Client: What most marks this site on ecotin is a tryptophan, a broad aromatic surface where a binder can settle. Here are the two chains.
Target, ecotin from Sorangium cellulosum, perhaps one domain of it: MLLLTATLLATPASAYDVENLKPYPQTMNGKRRIVIDLPQLEHEDRARVEISFSKLLENSDCNHKWVSGTIKEGTIEGWGYPYWEVNSDGEIVSTLIGCGNTPTKTEPVFGAREMIRYNSKLPLVIYVPDGLDAAFRTFTTPGGFQTRS
Starting minibinder, 88 residues: GDYEDYDYEEGETIPINGMLIIVPKPKSEDDVYMVAMLLYNLRTGKEINKLSELKKNPELLELYEKAKKMSYEEIIKLIREEVKKAKQ

Backbone model:
């Protein structure tokens, strides 16, 4: 009896071809490439993606915090494909409030946010410095435009 | 884009322990107390997180009374000086 072990291919459901990543270098300005594969939606014109970056902060107190830096949109020369580049030294900015006896915790701290078009036909490519993570979430609306006259 | 979701008080930013701390202009006795606690932490490496310890800790009380009499610019200068000392 021949036993065949099936290799589970963890391929994302993707509307883009792996060859569409070829024009994207694996690093840019010393930053690593993060690829986010967006699932196809019935009404992508009713969706947006918010991207950000984060780092994990140990012993975080109750103060409000964010990671300094910016996100810049660029295009790959000769191809026109969009990418986003995180420009950050990873410094955390914090308020100065009294926390009393509130215990600290380990938590992610987020930086600048950019709202971008939802397009499952292109890879969402973000270049992120070492020590930071790419972050994203999807916003949707249940319906189309309402009008008034 | 910039991080614009929060209504934070403006103030000078000072690098402390790998973070940039926003030090607002003090407007209340509680604000002055926070400045004194920051100065105490910088000098001693100890944190005091309870208001009741102000009366029990003469060094913290001294810093509080000193800070009450200082302008914002003087407070910022003092904090920057203490940060430099703590880094040496």
């Amino acid at each position: 009896m021949l036993l065949l072990t099936a290799t589970l291919l963890a391929t994302p459901a993707s509307a883009y071809d792996v060859e569409n990543l070829k024009p994207y270098p694996q690093t840019m300005n010393g930053k690593r490439r993060i690829v986010i594969d967006l699932p196809q939606l019935e009404h992508e014109d009713r969706a947006r993606v918010e991207i950000s970056f984060s780092k994990l902060l140990e012993n975080s107190d109750c103060n409000h915090k964010w990671v300094s830096g910016t996100i810049k949109e660029g295009t790959i020369e000769g191809w026109g494909y969009p990418y986003w580049e995180v420009n950050s030294d990873g410094e955390i900015v914090s308020t100065l409030i009294g926390c009393g006896n509130t215990p600290t915790k380990t938590e992610p701290v987020f930086g600048a946010r950019e709202m971008i078009r939802y397009n499952s036909k292109l890879p969402l490519v973000i270049y992120v410095p070492d020590g930071l993570d790419a972050a994203f979430r999807t916003f949707t609306t249940p319906g189309g435009f309402q009008t008034r006259s | 884009g910039d991080y614009e979701d929060y209504d934070y008080e403006e103030g000078e930013t000072i690098p402390i322990n790998g973070m940039l701390i926003i030090v607002p202009k003090p407007k209340s006795e509680d604000d002055v107390y926070m400045v004194a606690m920051l100065l105490y932490n910088l000098r001693t490496g100890k944190e005091i997180n309870k208001l009741s310890e102000l009366k029990k800790n003469p060094e913290l009380l001294e810093l509080y009374e000193k800070a009450k009499k200082m302008s914002y610019e003087e407070i910022i200068k003092l904090i920057r000086e203490e940060v430099k000392k703590a880094k040496q």
That tryptophan is the target's Trp66. What meets it at the start?

Consultant: Three binder residues: Tyr3 and Tyr8 from the N-terminal loop, and Ile22 from strand 2. That strand runs along the target's Glu91 to Leu96, with Leu20 and Ile22 sharing backbone hydrogen bonds with it. Met34, on helix 1, covers the target's Ile97 and Gly98. No laboratory measurement supports any of this: the structures and the affinity outcomes alike are computed predictions. Each step is compared with the best design so far, the parent.

Client: The first step pairs L20D with I22V. The binder's Leu20 lies against the target's Glu91 and Val93, and Ile22 against Trp66 and Val93. What happens?

Consultant: Predicted affinity falls, and the parent stays. The model gives no binding pose it trusts, so the new contacts are unknown. Aspartate probably suits this spot poorly, being negatively charged like nearby Glu91, but the pair can't be separated.

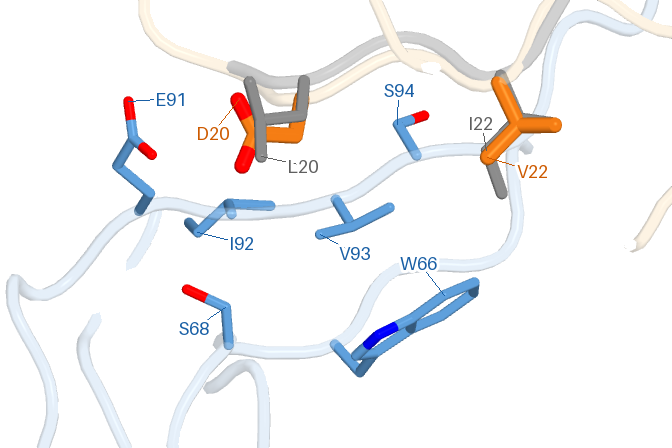
L20D and I22V near the target's Trp66, Glu91, Ile92 and Val93, laid onto the earlier pose; old side chains gray, new ones orange, target residues blue. In every panel, a dashed line is a polar contact in that particular model; the text counts only contacts that most of the models share.

Client: Next, L20T with I22V, on the same parent. The same two strand residues change, with the same contacts at stake, but threonine carries no charge.

Consultant: Again predicted affinity falls. No reliable pose comes back here either. Threonine is smaller and more polar than leucine, which may cost greasy contact, though I22V could share the blame.

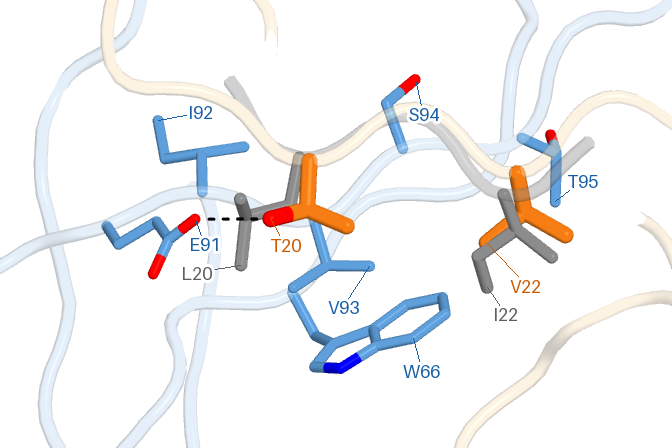
L20T and I22V, with the target's Trp66, Glu91, Ile92, Val93, Ser94 and Thr95.

Client: Now a single substitution, L20E. Isoleucine stays at 22, and only the leucine beside the target's Glu91 and Val93 is replaced.

Consultant: The parent holds its place, because predicted affinity falls with this change alone. The pose is too uncertain to read contacts from. A likely reason is charge: glutamate would sit near the target's own Glu91.

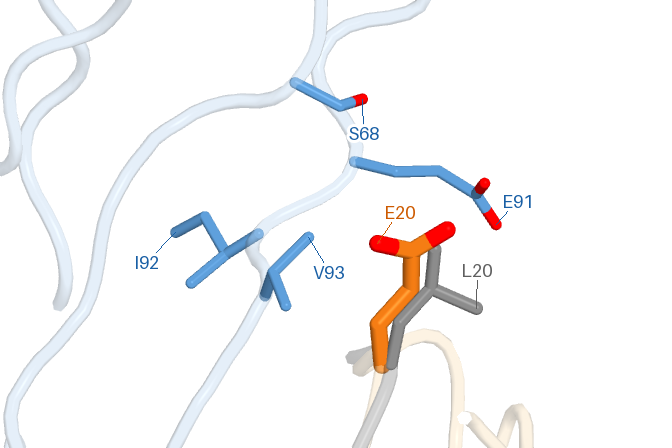
L20E, laid onto the earlier pose, with the target's Ser68, Glu91, Ile92 and Val93.

Client: One residue back along the strand is M19E. The binder's Met19 rests on the target's Ile92.

Consultant: Predicted affinity falls here too, and the model is unsure where the variant sits. Trading a greasy side chain for a charged one beside an isoleucine is probably unfavorable.

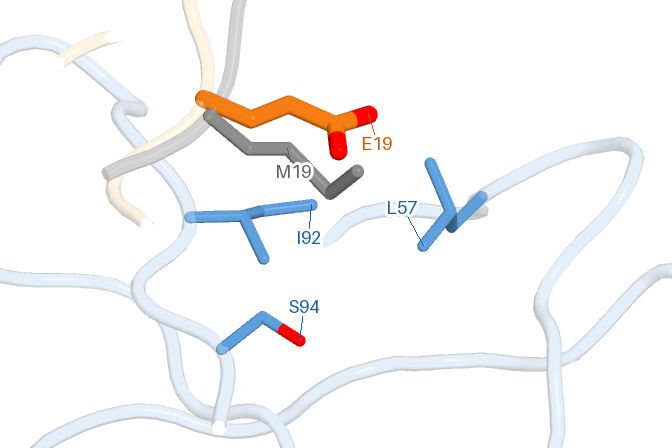
M19E, laid onto the earlier pose, with the target's Leu57, Ile92 and Ser94.

Client: The next step moves to the loop and combines D5E with Y8L. The binder's Asp5 forms a salt bridge with the target's Arg113, and Tyr8 lies on Trp66 and Thr95.

Consultant: Predicted affinity stays about level, so the parent is kept. Neither Glu5 nor Leu8 holds a lasting contact with the target. The contacts don't explain why losing both interactions costs so little.

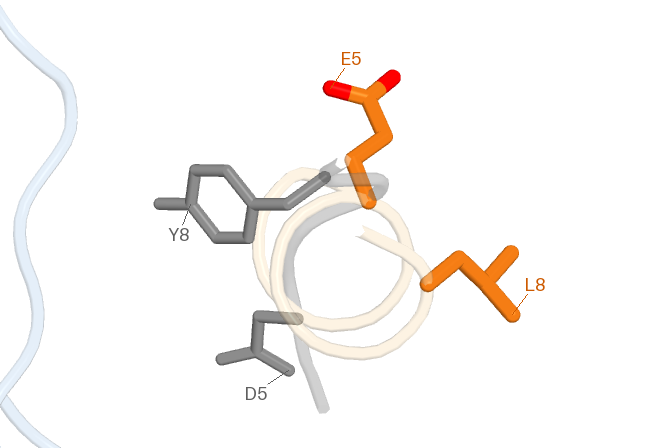
D5E and Y8L, with the old binder laid onto the new pose; no target residue is close enough to be drawn.

Client: Then Y3I with I22K. Both of these binder residues touch the target's Trp66, and Ile22 also reaches Val93 and bonds through its backbone to Ser94.

Consultant: With both in place, predicted affinity falls. There is no dependable pose to inspect. One substitution removes an aromatic ring and the other puts a positive charge on the strand; either could hurt, and this step can't say which does.

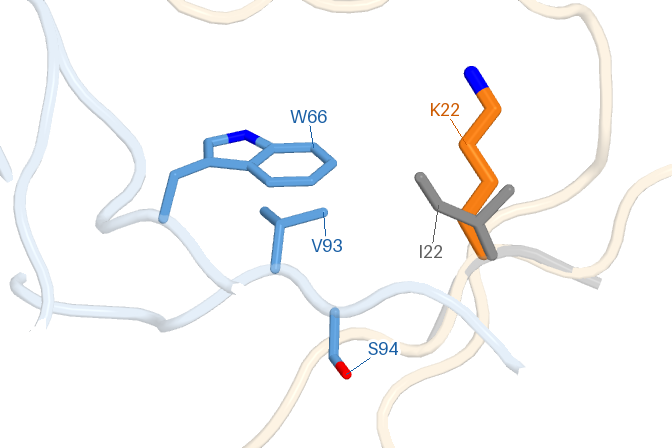
I22K, with the target's Trp66, Val93 and Ser94.

Client: Back to the strand: L20Q with I22V. Glutamine is close to leucine in size, but polar and uncharged. The old contacts are those to Glu91, Val93 and Trp66 of the target.

Consultant: The parent survives this one as well; predicted affinity falls. The modelled placement is again doubtful. Polarity at position 20 may be unwelcome even without charge, though I22V came along with it.

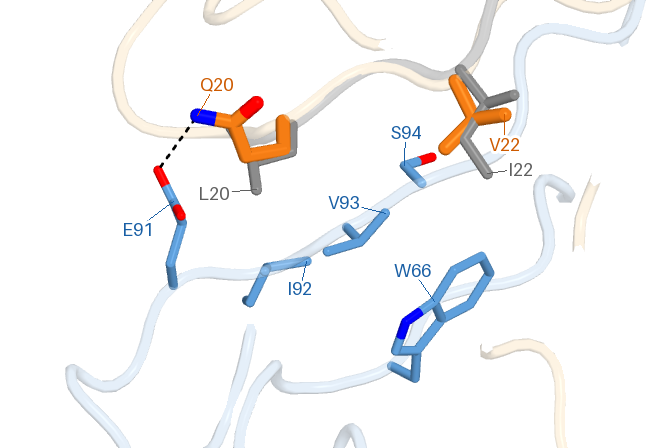
L20Q and I22V, with the target's Trp66, Glu91, Ile92, Val93 and Ser94.

Client: Now the chain's very start: D2Y. The binder's Asp2 makes no lasting contact with the target.

Consultant: Predicted affinity rises by a large margin, so D2Y joins the parent. Tyr2 hydrogen-bonds to the target's Glu50, lies against Glu50, Arg113 and Glu114, and pairs backbone to backbone with Arg113. The neighboring Tyr3 also gains: it now bonds to the backbone of Gly69 and touches Gly111 and Ala112. Tyrosine probably helps by offering both a wide ring and a polar hydroxyl.

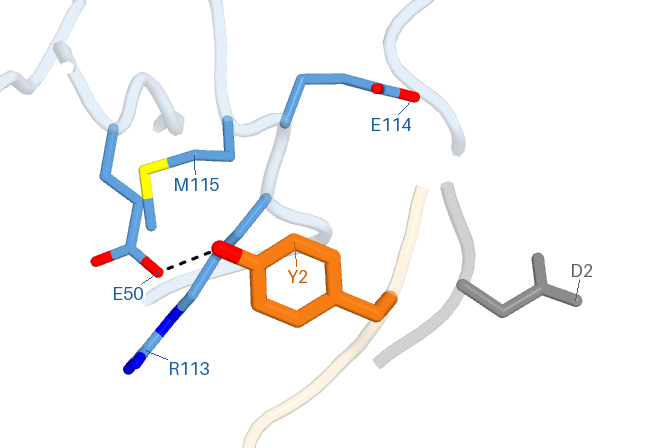
D2Y, with the target's Glu50, Arg113, Glu114 and Met115.

Client: With Tyr2 in the parent, the next step is Y6D. The binder's Tyr6 sits against the target's His64.

Consultant: Here predicted affinity falls, and Tyr6 stays in the parent. Asp6 still meets His64, but through a backbone hydrogen bond. The binder shifts, Tyr8 loses Trp66 and Thr95, and Val23 loses Leu96. Aspartate has no ring to lay on the histidine, which may be what loosens the loop.

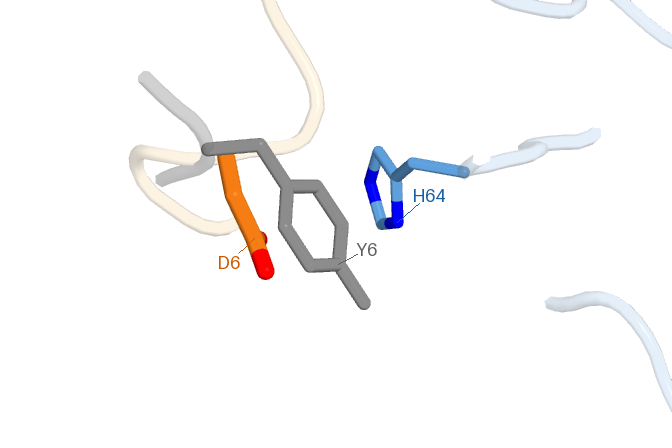
Y6D, with the target's His64.

Client: On helix 1 there is L38D. The binder's Leu38 only grazes the target's Leu96.

Consultant: Predicted affinity falls sharply, and the parent is unchanged. The model can't settle on a pose. A charge near a leucine is a poor match, but so slight a contact doesn't account for so large a drop.

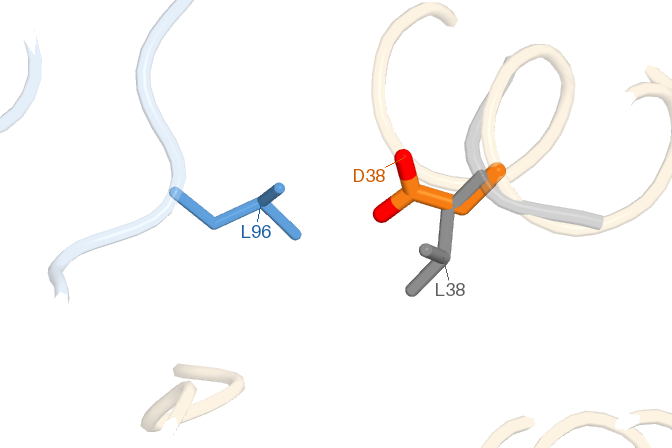
L38D, laid onto the earlier pose, with the target's Leu96.

Client: The following step joins Y6F and M34I. In the binder, Tyr6 lies on the target's His64, while Met34 covers Ile97 and Gly98.

Consultant: This pair becomes the new parent: predicted affinity rises by a large margin. Phe6 keeps His64 and adds Trp66; Ile34 keeps Ile97 and Gly98 and adds Leu96. Both new side chains are greasy and find more greasy surface, a plausible reason, but nothing here divides the credit between them.

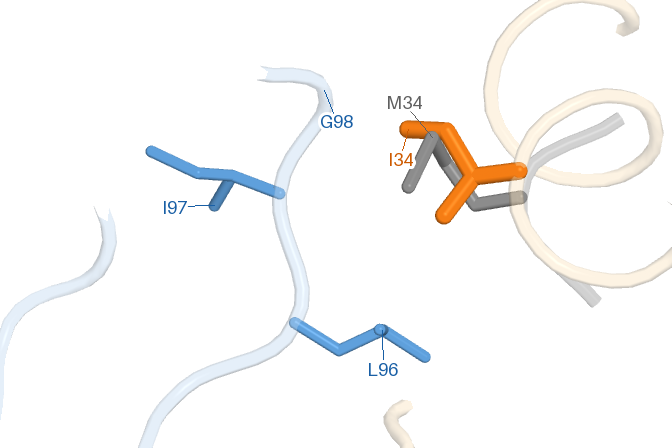
M34I, with the target's Leu96, Ile97 and Gly98.

Client: So the parent now has Tyr2, Phe6 and Ile34. Next come F6T and I21Q together. The binder's Phe6 touches the target's His64 and Trp66, and Ile21 touches Leu96.

Consultant: Predicted affinity falls a long way. The binder is placed differently on the target: Thr6 holds nothing lasting, and Gln21 lies by Phe136 instead. Both substitutions swap a greasy side chain for a polar one, which may explain the lost placement, but their shares are unknown.

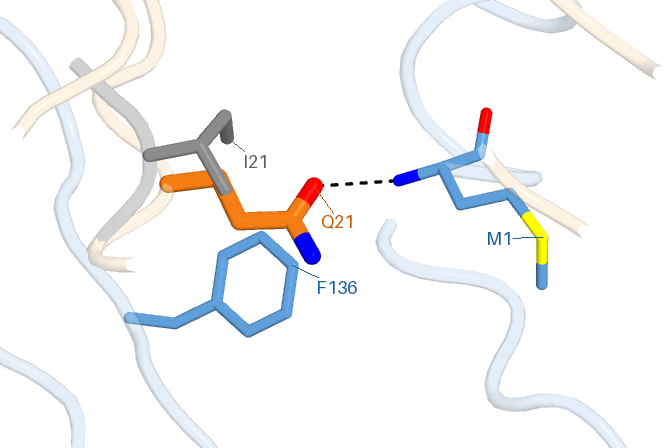
I21Q, with the old binder laid onto the new pose and the target's Met1 and Phe136.

Client: L20E returns, this time on the improved parent. Leu20 still lies between the target's Glu91 and Val93, with backbone bonds to Ile92 and Ser94.

Consultant: The fall in predicted affinity is large this time. The pose can now be read: Glu20 keeps the backbone bonds and Val93, but its charge comes close to that of Glu91, and the binder shifts. Repulsion between like charges is the likely reason.

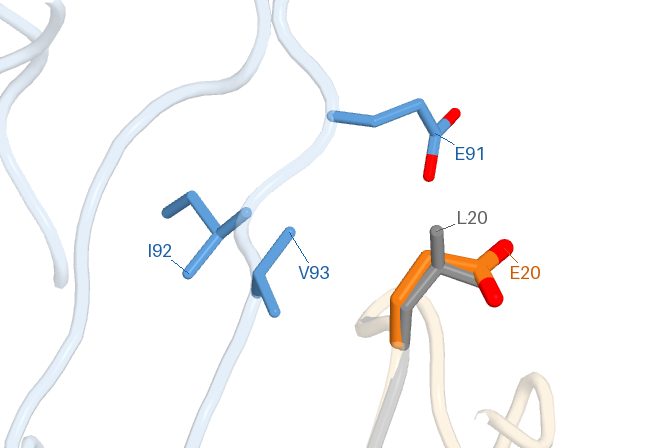
L20E on the improved parent, with the target's Glu91, Ile92 and Val93.

Client: And L20A, on the same parent? Alanine is uncharged and not especially polar, so it tests the size of the leucine that meets Glu91 and Val93.

Consultant: Predicted affinity drops steeply, and Leu20 remains. The binder moves to another part of the target, where Ala20 bonds through its backbone to Ala134 and Phe136 and touches Ala135. Alanine probably offers too little greasy surface to hold the original placement.

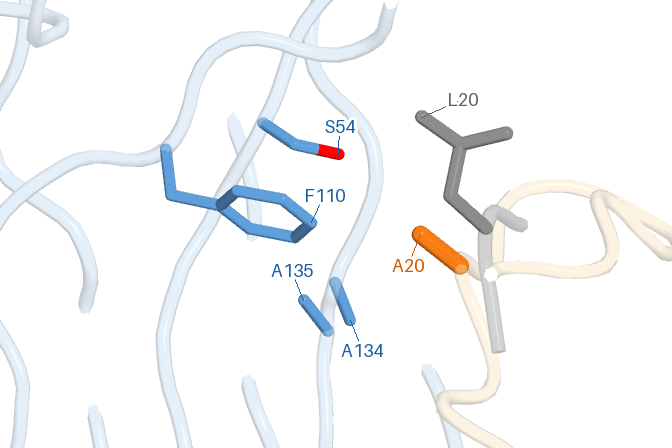
L20A, with the old binder laid onto the new pose and the target's Ser54, Phe110, Ala134 and Ala135.

Client: Next is L20N with I34L. The binder's Leu20 keeps the contacts already described, and Ile34 covers the target's Leu96, Ile97 and Gly98.

Consultant: A large fall in predicted affinity leaves the parent as it was. Asn20 actually gains hydrogen bonds, to Glu91 and to the backbone of Ile92, and keeps Val93. Leu34 retains only Ile97. Lost greasy contact may outweigh the added polar bonds, but the two substitutions remain entangled.

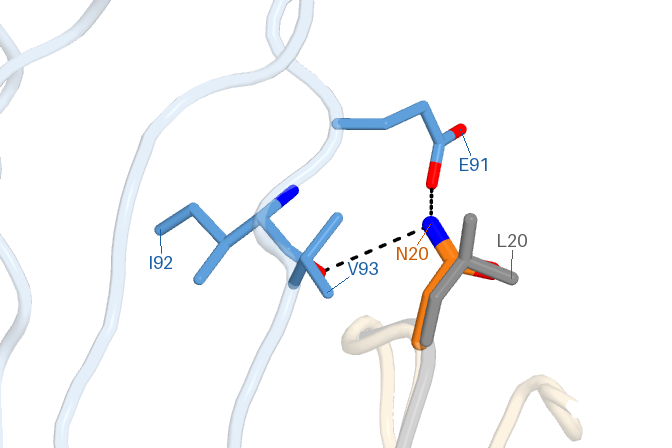
L20N, with the target's Glu91, Ile92 and Val93.

Client: In the loop, Y8M stands alone. The binder's Tyr8 rests on the target's Trp66 and Thr95.

Consultant: Predicted affinity falls, so Tyr8 stays. Met8 just brushes Trp66, and Phe6 loses its contact with His64. Methionine lacks the flat ring that tyrosine can set against tryptophan, a likely part of the reason.

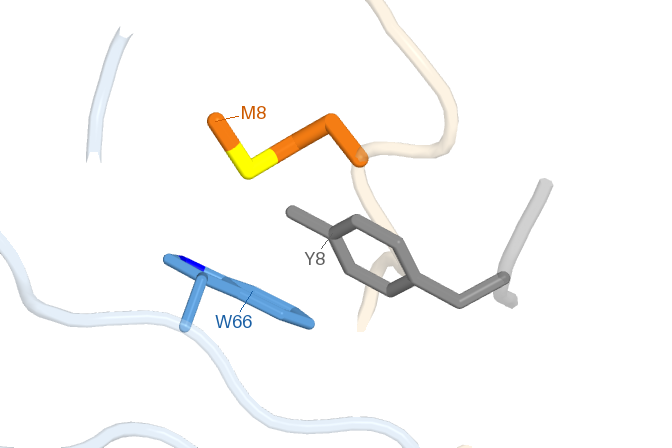
Y8M, with the old binder laid onto the new pose and the target's Trp66.

Client: I22T now changes position 22 by itself. The binder's Ile22 touches the target's Trp66 and Val93 and shares backbone bonds with Ser94.

Consultant: Predicted affinity falls heavily. Thr22 keeps no lasting contact, and the binder shifts. Elsewhere, Glu4 loses Arg113, Tyr8 loses Thr95 and Ile34 loses Ile97. Threonine is smaller and more polar than isoleucine, so it probably grips this greasy patch less well.

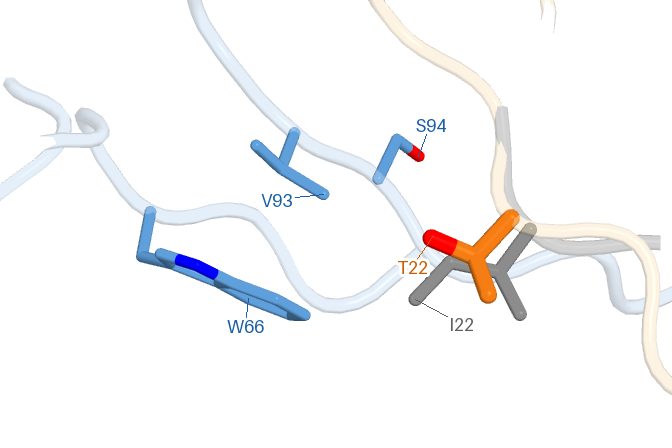
I22T, with the target's Trp66, Val93 and Ser94.

Client: Then L20E and I22T in one step, on that same parent. Both strand residues that face the target's Val93 change at once.

Consultant: The parent stands, with predicted affinity far lower for the pair. No credible pose emerges. Each substitution alone also brings a large fall on this parent, so the result is consistent with a strand that needs greasy side chains at both places.

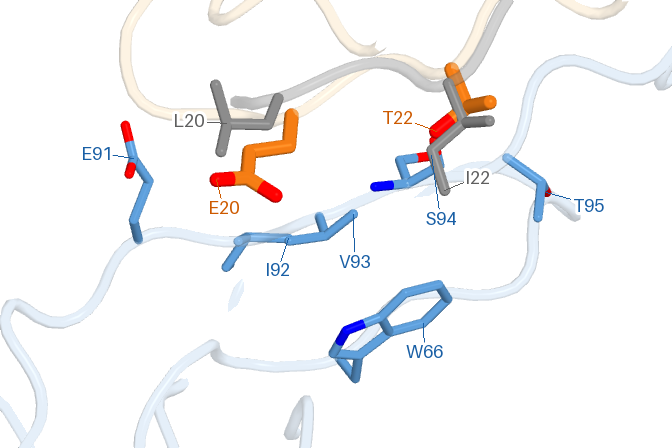
L20E and I22T, laid onto the earlier pose, with the target's Trp66, Glu91, Ile92, Val93, Ser94 and Thr95.

Client: Back on the helix, I34F. The binder's Ile34 covers the target's Leu96, Ile97 and Gly98, and phenylalanine is greasy too, but larger.

Consultant: Predicted affinity falls by a large margin, and Ile34 is retained. Phe34 still meets Ile97 and Gly98 but loses Leu96. Its bulk may fit poorly, though one lost contact hardly explains the size of the drop.

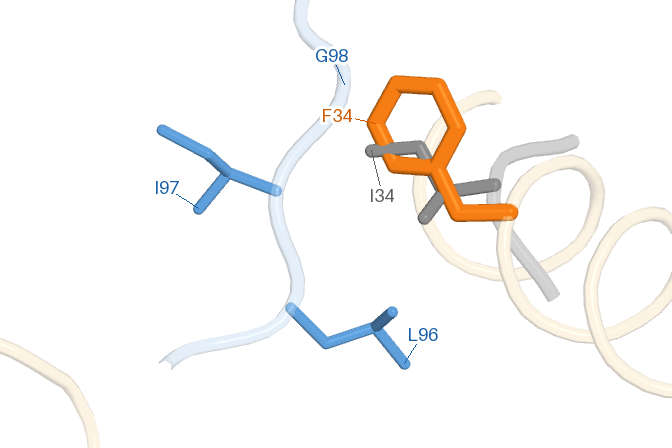
I34F, with the target's Leu96, Ile97 and Gly98.

Client: Which design is best overall, then?

Consultant: The parent carrying D2Y, Y6F and M34I, whose predicted affinity is far above the start's.
Final design: GYYEDFDYEEGETIPINGMLIIVPKPKSEDDVYIVAMLLYNLRTGKEINKLSELKKNPELLELYEKAKKMSYEEIIKLIREEVKKAKQ

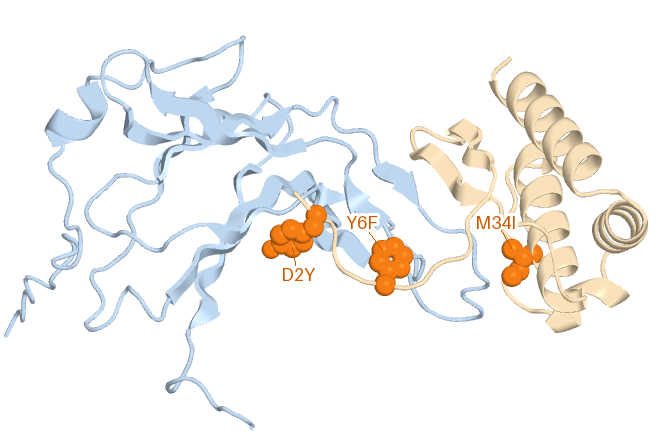
The whole final complex, target pale blue and binder pale orange, with the side chains that differ from the start as orange spheres.

Client: What does this target want from a binder?

Consultant: The predictions favor a greasy strand beside the target's Glu91 to Leu96. Position 20 wants leucine: glutamate and alanine each fail to match it alone, and the other replacements, all more polar, fall in company. Position 22 wants isoleucine, since threonine alone lowers predicted affinity; valine was only tried alongside changes at 20. Position 19 favors methionine over glutamate.

In the loop, aromatic side chains suit the ground around Trp66 and His64. Tyr2 has the clearest support, reaching Glu50, Arg113 and Glu114. At position 6 aspartate does worse than tyrosine, while phenylalanine's benefit is tied to M34I. Tyr8 beats methionine in the improved design, yet leucine there, together with D5E, made little difference at the start, so its value may depend on its surroundings. Glu4's salt bridge with Arg113 shows that a negative charge can have a place here.

On the helix, isoleucine at 34 suits Leu96, Ile97 and Gly98 better than phenylalanine does, and Leu38 is best left alone. Above all, avoid negative charge next to Glu91, and avoid small or polar side chains at strand positions 20 and 22, even when they add a hydrogen bond.